# Fitting a nanobody to a CBS domain protein, mutation by mutation

The surface this nanobody covers is a patchwork of helices, loops and a little strand, where charged side chains sit among hydrophobic ones. It belongs to a CBS domain-containing protein from Myxococcota.

Target sequence: MSADLSETATAVARRMREFRVGCVVVTQGARAIGILTDRDLVLRVMADALEPEKTLVSEIVTYDPTTLQQSDSIETALRLMRERGVRRLPIVRYDGKVTGIVTADDLTVLLAEELADLGAGIQHNVESTESR

Starting nanobody: QVQLVESGGGLVQAGGTLKLSCAASGSTSGIYEMAWYRQAPGKQRELVASIAIRGIIYYADSVKGRFTISKDNAENTLYLRMNSLKPEDTAVYYCKARVPEGDDFAYYWGQGTQVTVSS

Here is the predicted structure of the unmutated complex.
């Protein structure tokens, strides 16, 4: 999900609600140039009493976000999130074009599912042994 | 704390050129973004152009191709070169700086400089 610098805070907030996302990648000609989160809308628009319908993304965006290459590993993503204190990483191609975004929630769900699969495998082995 | 002082405004004929300056002083080493806004009589203040870290530049569609934003980091001075001026460009032009503060940003504004473009 992306937005450009000329969109309003209201438009972005509606997009977040409609698509059930907490952030958007901000682009300029398909390049990832920034990130804007629902927390940013609270802190930079609502807390400062700005009018959301008159406040542009360019006024509140966080530029130069840490990005992830398409070929980067999950371990790289986790390390970058920890080292940079971010919960979201835009995914870009070599040319800087945005192809997606990965979130800490996505990785948490993935790791939880893998742990659940491991647990199911262990339980299956235990149940097979004891059913006799 | 950042103080911003604009200069360079004035009266110019349509088709003319002006160069606005915005001198930043105070704690300027952390300026994240600087921008020009304008407010015409009876209208809302609008973003004209901005320049941010890593040289990321934005122009409003109404000025793209006619206006050029630039910054002299050694002088901490923001410029707006306005070419092919139109009567619609008549407004008070304001300088804004965005500076990291705590976990977020603080915003500083200049007093504005009047630009009047006559037909």
């Amino acid at each position: 999900m992306s937005a450009d610098l000329s969109e309003t805070a209201t438009a972005v907030a509606r997009r977040m609600r409609e698509f059930r996302v907490g952030c958007v990648v901000v682009t300029q000609g398909a390049r990832a140039i920034g990130i804007l989160t629902d927390r940013d809308l609270v802190l930079r628009v609502m807390a400062d009493a700005l009018e959301p319908e008159k406040t542009l993304v360019s006024e509140i965006v966080t530029y130069d976000p840490t990005t992830l290459q398409q070929s980067d590993s999950i371990e790289t993503a986790l390390r970058l999130m920890r080292e940079r204190g971010v919960r979201r990483l835009p995914i870009v191609r070599y040319d800087g074009k945005v192809t997606g975004i990965v979130t800490a929630d996505d990785l948490t769900v993935l790791l939880a599912e893998e742990l659940a699969d491991l647990g199911a495998g262990i339980q299956h082995n235990v149940e097979s042994t004891e059913s006799r | 704390q950042v103080q911003l002082v604009e200069s360079g405004g004035g009266l110019v004929q349509a088709g003319g050129t002006l160069k606005l300056s915005c001198a930043a002083s105070g704690s300027t080493s952390g300026i994240y973004e600087m921008a020009w806004y304008r407010q015409a009589p009876g209208k809302q203040r609008e973003l004209v152009a901005s320049i941010a870290i890593r040289g990321i530049i934005y122009y409003a569609d109404s000025v793209k191709g006619r206006f050029t934003i630039s910054k002299d980091n050694a002088e901490n001075t923001l410029y707006l070169r306005m070419n092919s001026l139109k009567p619609e460009d008549t407004a008070v032009y304001y300088c804004k700086a965005r500076v990291p503060e705590g976990d977020d940003f603080a915003y500083y504004w200049g007093q504005g400089t009047q630009v009047t473009v006559s037909s």

All structures and binding effects here are computed, not measured. Each variant is made from, and compared with, the best design so far, called the working design. Mutations are always in the nanobody, whose binding loops are CDR1, CDR2 and CDR3. Numbering runs sequentially along each chain rather than following an antibody scheme.

## Variant 1: R98→L

R98, in CDR3, hydrogen-bonds to the backbone of target V61 but sits near another positive charge, target R44. Predicted affinity goes sharply down, and the model cannot place the variant reliably. Leucine removes both the repulsion and the side chain's ability to hydrogen-bond, which suggests the bond matters more.

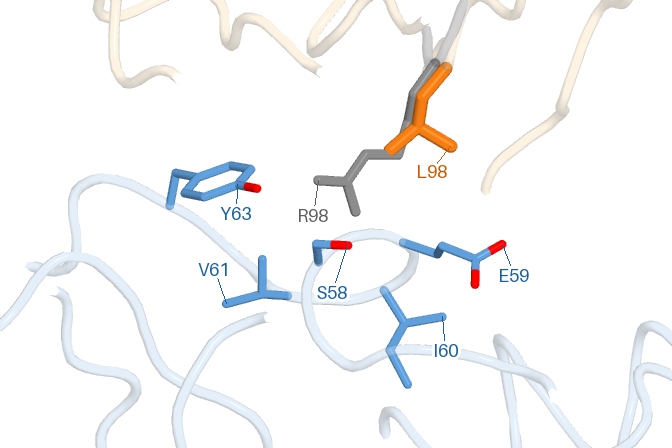
R98→L overlaid on the earlier pose, with the old side chain gray, the new one orange, and target S58 to V61 and Y63 blue. These views use one predicted model apiece and draw its polar contacts as dashes; the text counts only contacts that most of the models share.

## Variant 2: Y32→F + I57→L + R98→L + F105→I

Y32 in CDR1 rests on target Y63 and bonds to its backbone, while I57 in CDR2 bonds through its own backbone to target Q28. R98 holds target V61, and F105 lies against target R44.

The prediction is a steep decline from the working design, with no dependable pose. R98→L is damaging alone and could account for this.

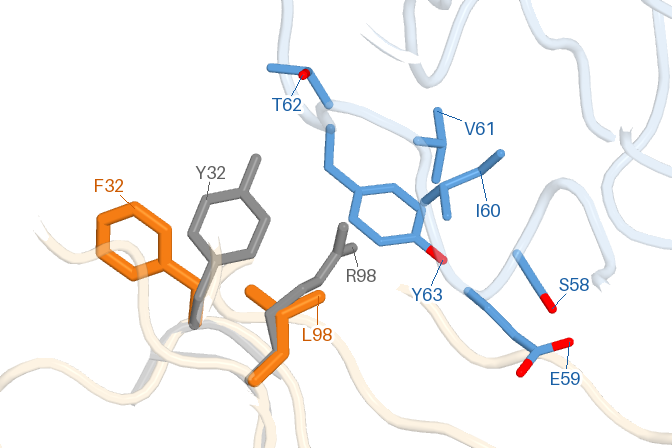
R98→L and Y32→F overlaid on the earlier pose, beside target S58 to Y63.

## Variant 3: E33→S + K96→N + R98→Y + D104→E

E33 grazes target S58 and Y63, and K96 grazes target E59. R98 bonds to target V61, and D104 forms a salt bridge with target R44.

Modelled affinity decreases greatly, and the binding geometry is uncertain. Losing R98 is again a plausible cause, though it is not isolated here.

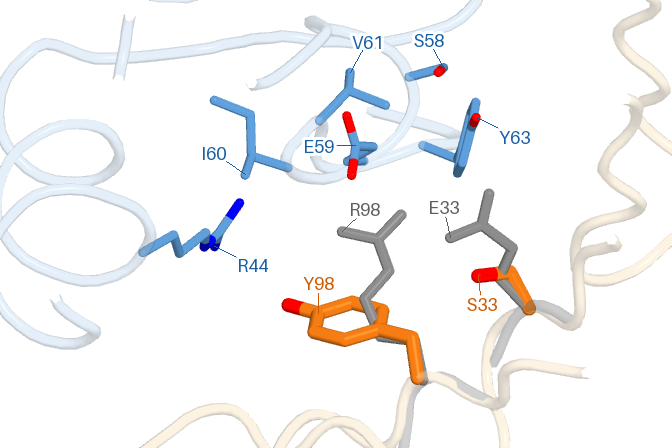
R98→Y and E33→S overlaid on the earlier pose, near target R44, S58, V61 and Y63.

## Variant 4: A52→T

A52, in CDR2, sets its methyl group against target Y63. Predicted affinity is severely compromised, and no convincing complex emerges. The space beside that ring is probably too tight for a branched side chain.

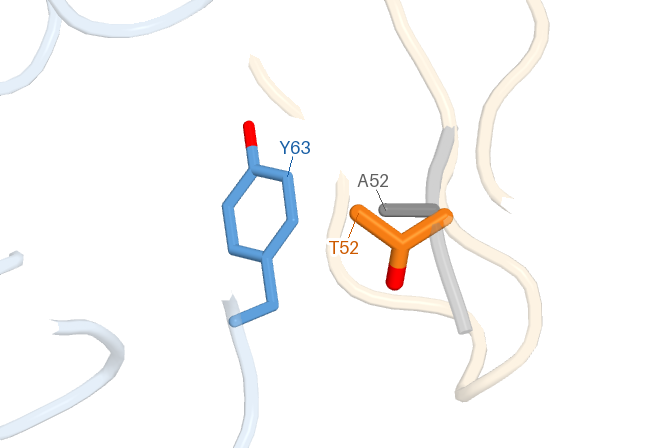
A52→T overlaid on the earlier pose, next to target Y63.

## Variant 5: Y32→G + A52→S + I57→S + Y107→F

Y32 and A52 both touch target Y63. I57 bonds to target Q28, and Y107 to the backbone of target E59.

Much of the computed affinity is lost. Polar serine may suit position 52 poorly, but without a trustworthy pose the cause stays open.

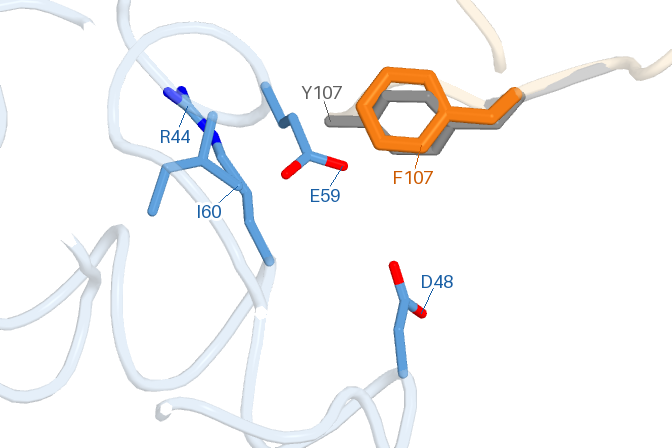
Y107→F overlaid on the earlier pose, with target R44, D48, E59 and I60.

## Variant 6: Y32→F + E33→K + I57→L + F105→Y

Y32 leans on target Y63, which E33 only brushes. I57 and F105 meet target Q28 and R44, respectively.

The predicted result is a large loss of binding, with no settled placement. The charge reversal at 33 is the most drastic change, although any of the four could contribute.

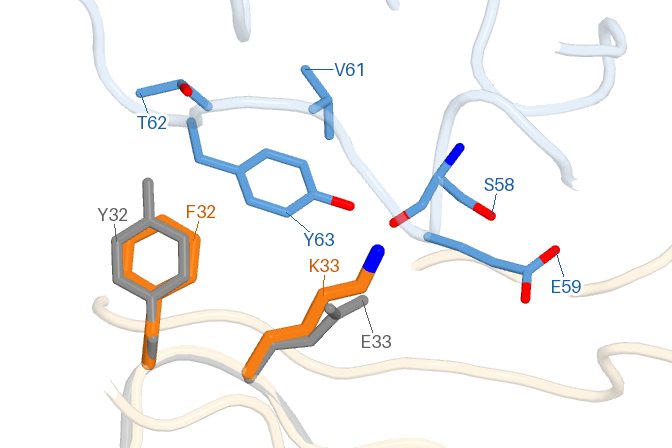
E33→K and Y32→F overlaid on the earlier pose, near target S58, E59 and Y63.

## Variant 7: G55→D + I56→V + Y58→L + F105→E

G55 has no stable contact. I56 nestles against target I33 and Y63, Y58 covers target L5 and S6, and F105 lies along target R44.

Expected affinity is far down, and the pose is unresolved. Shrinking three packing side chains at once may remove too much contact surface.

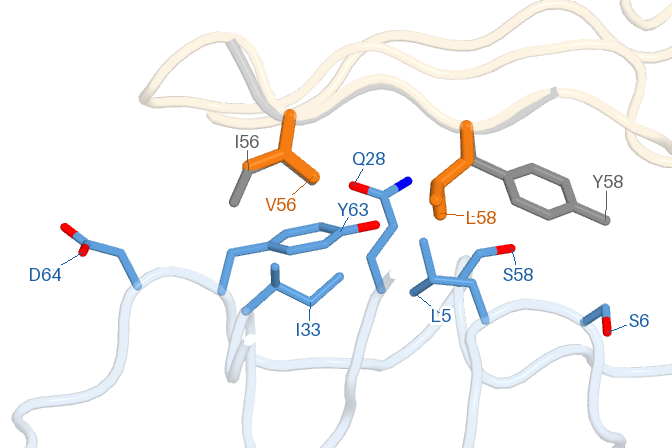
Y58→L and I56→V overlaid on the earlier pose, with target L5, S6, I33 and Y63.

## Variant 8: A52→G + I53→G + I57→L + Y58→K

All four sit in CDR2. A52 and I53 touch target Y63, I57 bonds to target Q28, and Y58 covers target L5 and S6.

The model predicts a decline and offers no reliable pose. Two glycines plausibly strip packing from target Y63 and loosen the loop. The starting nanobody remains the working design.

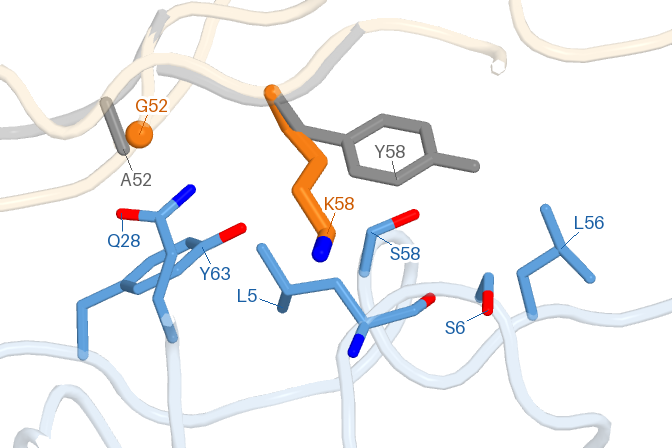
Y58→K and A52→G overlaid on the earlier pose, near target L5, S6 and Y63.

## Variant 9: E33→Q + Y58→F + D103→E + D104→L

E33 skims target S58 and Y63, and Y58 rests on target L5 and S6. In CDR3, D103 has no steady partner, while D104 pairs with target R44. Predicted affinity increases, and this becomes the working design.

Q33 hydrogen-bonds to target Y63 and the S58 backbone, and F58 extends its packing to target L56 and S58. E103 forms a salt bridge with target R39, while L104 trades the old bridge for packing on target L43. Elsewhere, nanobody Q44 and S50 gain bonds to target E51 and S58, while L47 leaves target L56 and Y107 loses its bond to target E59.

Longer reach at 103 and better hydrophobic matching probably help, but the credit cannot be divided.

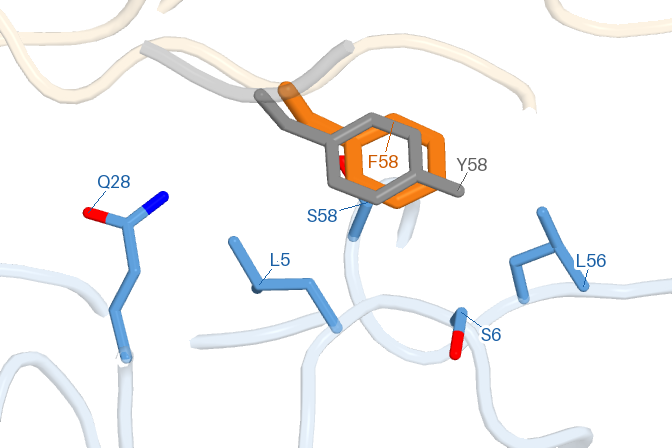
Y58→F among target L5, S6, Q28, L56 and S58.

## Variant 10: R54→G

R54, in CDR2, lies against target D64 and forms a salt bridge with it. Computed affinity is improved, so the mutation is carried forward.

G54 makes no lasting contact, so the contacts do not explain the gain. Perhaps the bridge is worth little and glycine lets the loop settle more comfortably.

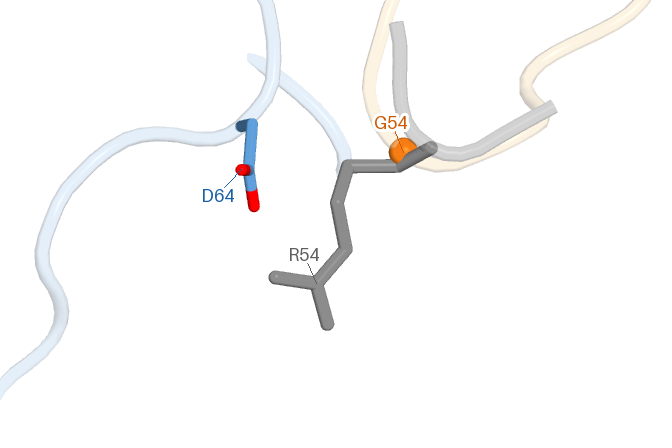
R54→G beside target D64.

## Variant 11: Y32→G + I56→L + F58→V + F105→V

Y32 touches target Y63, and I56 touches target I33 and Y63. F58 fills the patch around target L5 and L56, and F105 meets target R44.

A large share of predicted affinity is lost, along with any clear pose. Valines probably cannot cover the surfaces that the two phenyl rings do.

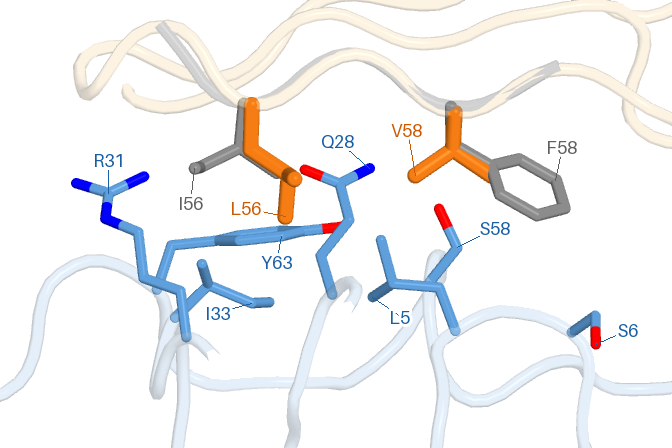
F58→V and I56→L overlaid on the earlier pose, with target L5, S6, I33 and Y63.

## Variant 12: A52→Y + I56→Y + E103→Q + L104→M

A52 and I56 sit against target Y63. E103 pairs with target R39, and L104 contacts target L43.

The model calls a heavy loss of binding and leaves the placement uncertain. Two tyrosines may crowd target Y63, and neutral glutamine cannot keep the salt bridge.

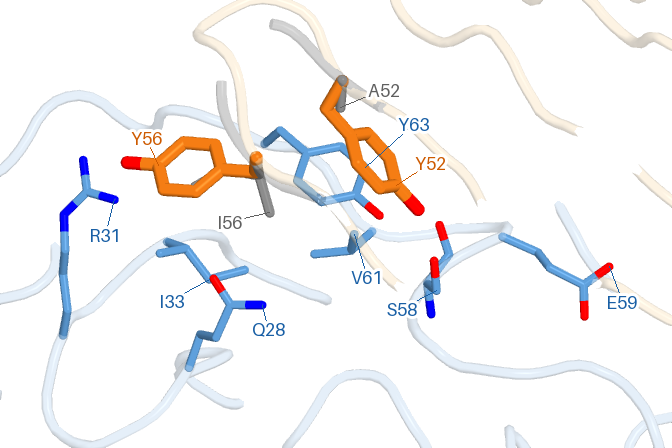
I56→Y and A52→Y overlaid on the earlier pose, near target Q28, I33 and Y63.

## Variant 13: S50→P + I57→V + F105→Y + Y107→R

S50 and I57 hydrogen-bond to target S58 and Q28. F105 rests on target R44, and Y107 just reaches target D48.

Predicted affinity drops steeply, with no well-defined complex. Proline is one suspect, since it removes the serine hydroxyl and may distort the base of CDR2.

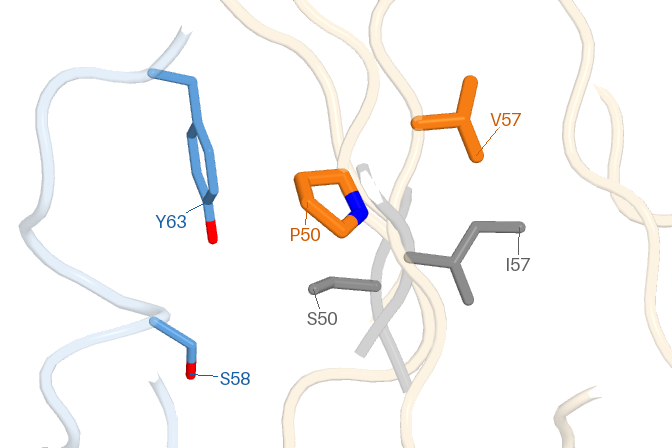
S50→P and I57→V, with target S58 and Y63.

## Variant 14: Y32→D + Q33→Y + G55→D + A106→E

Y32 and Q33 both touch and hydrogen-bond to target Y63, and Q33 also bonds to the target S58 backbone. G55 and A106 have no regular partners. The prediction is an improvement, and all four mutations join the working design.

Y33 lies against target S58 and Y63, while none of the new acidic residues makes steady contact. R98 now touches target Y63 and is no longer close to target R44, and E103 adds packing on target R39 and L43. The ring at 33 may replace the one lost at 32 while CDR3 seats better, though no mutation is tested alone.

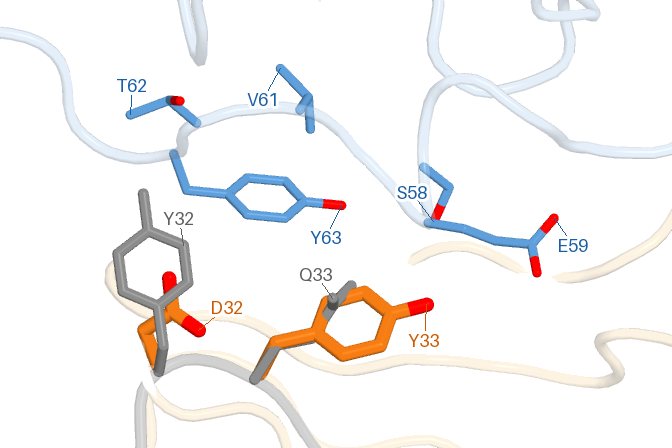
Q33→Y and Y32→D near target S58, E59, V61, T62 and Y63.

## Variant 15: I56→P + F58→M + F105→R + Y107→V

I56 contacts target I33 and Y63, and F58 spans target L5, S6, L56 and S58. F105 lies on target R44 and I60, while Y107 brushes target D48 and E59. Modelled affinity decreases sharply.

P56 keeps both partners, but M58 retains only target L5 and S6, V107 has no steady contact, and nanobody S50 loses its hydrogen bond. R105 bonds to target T62 but puts a positive charge against target R44. Repulsion and thinner packing are the likely costs.

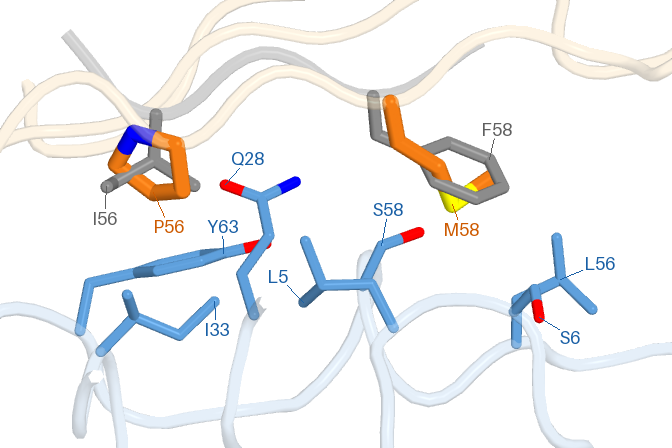
F58→M and I56→P, with target L5, S6, I33, L56, S58 and Y63.

## Variant 16: I57→T

I57 hydrogen-bonds to target Q28 through its backbone. Predicted affinity is essentially unaltered, and the working design keeps isoleucine. T57 makes the same bond, which suggests that the main chain does the work here.

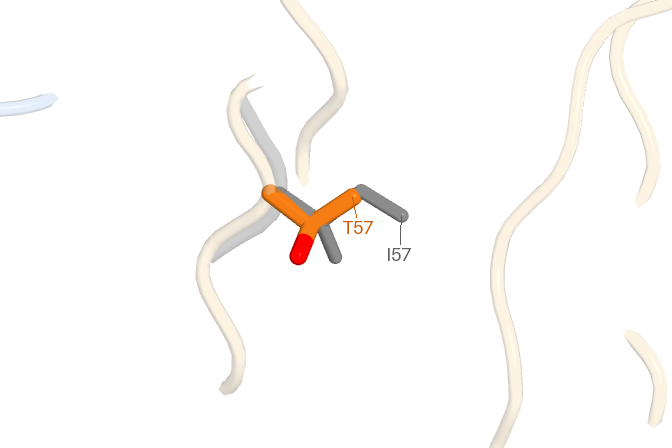
I57→T, with no target residue near enough to draw.

## Variant 17: S50→Y + A52→Y + I57→N + E103→Y

S50 bonds to target S58, A52 touches target Y63, and I57 bonds to target Q28. E103 bridges to target R39 and also contacts target L43 and R44. Much of the expected affinity is lost.

The tyrosines do find partners on the target: Y50 meets L5 and S58, Y52 meets Y63 and D64, and Y103 adds hydrogen bonds to D40. Nanobody L47, K96 and Y107 also gain contacts. However, the salt bridge to target R39 and the hydrogen bonds from positions 50 and 57 disappear, and F58 slips off target L56 and S58. The added bulk seems to displace better interactions than it creates.

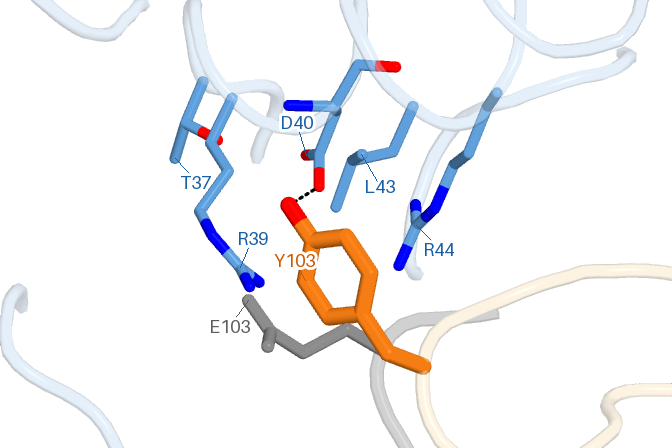
E103→Y among target T37, R39, D40, L43 and R44.

## The best design

Variant 14 is the overall best, with predicted binding far better than the start and an interface modelled with moderate confidence. It carries Y32→D + E33→Y + R54→G + G55→D + Y58→F + D103→E + D104→L + A106→E.

Final sequence: QVQLVESGGGLVQAGGTLKLSCAASGSTSGIDYMAWYRQAPGKQRELVASIAIGDIIFYADSVKGRFTISKDNAENTLYLRMNSLKPEDTAVYYCKARVPEGELFEYYWGQGTQVTVSS

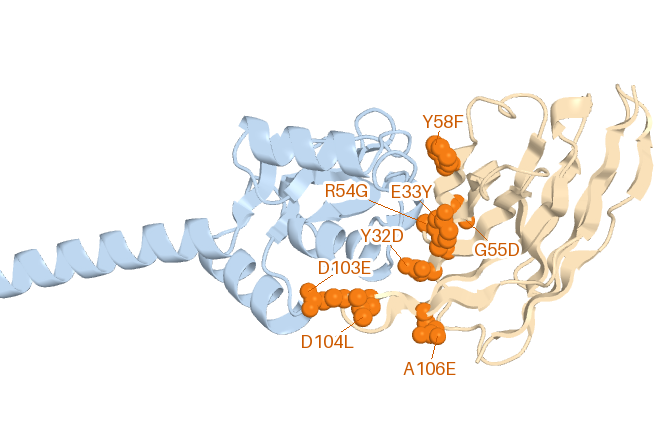
The final complex, with the target pale blue, the nanobody pale orange, and side chains that differ from the start as orange spheres.

## What this target wants

The predictions favor snug packing around target Y63, supplied by nanobody Y33, a small A52, and aliphatic I53 and I56. They also favor phenylalanine at 58, over target L5 and L56. Hydrogen bonds come from nanobody S50, framework Y37 and Q44, the backbone at 57, and R98, which reaches the target backbone at E59 and V61.

Along the target helix bearing R39, L43 and R44, the favored partners are glutamate at 103, leucine at 104 and phenylalanine at 105. Most of these preferences are inferred from combined mutations. The single mutations give the firmest guidance: keep R98 and A52, and prefer glycine to arginine at 54, even at the cost of a salt bridge.

The predictions argue against extra bulk at 50 or 52, giving up the rings at 58 and 105, and adding positive charge beside target R44.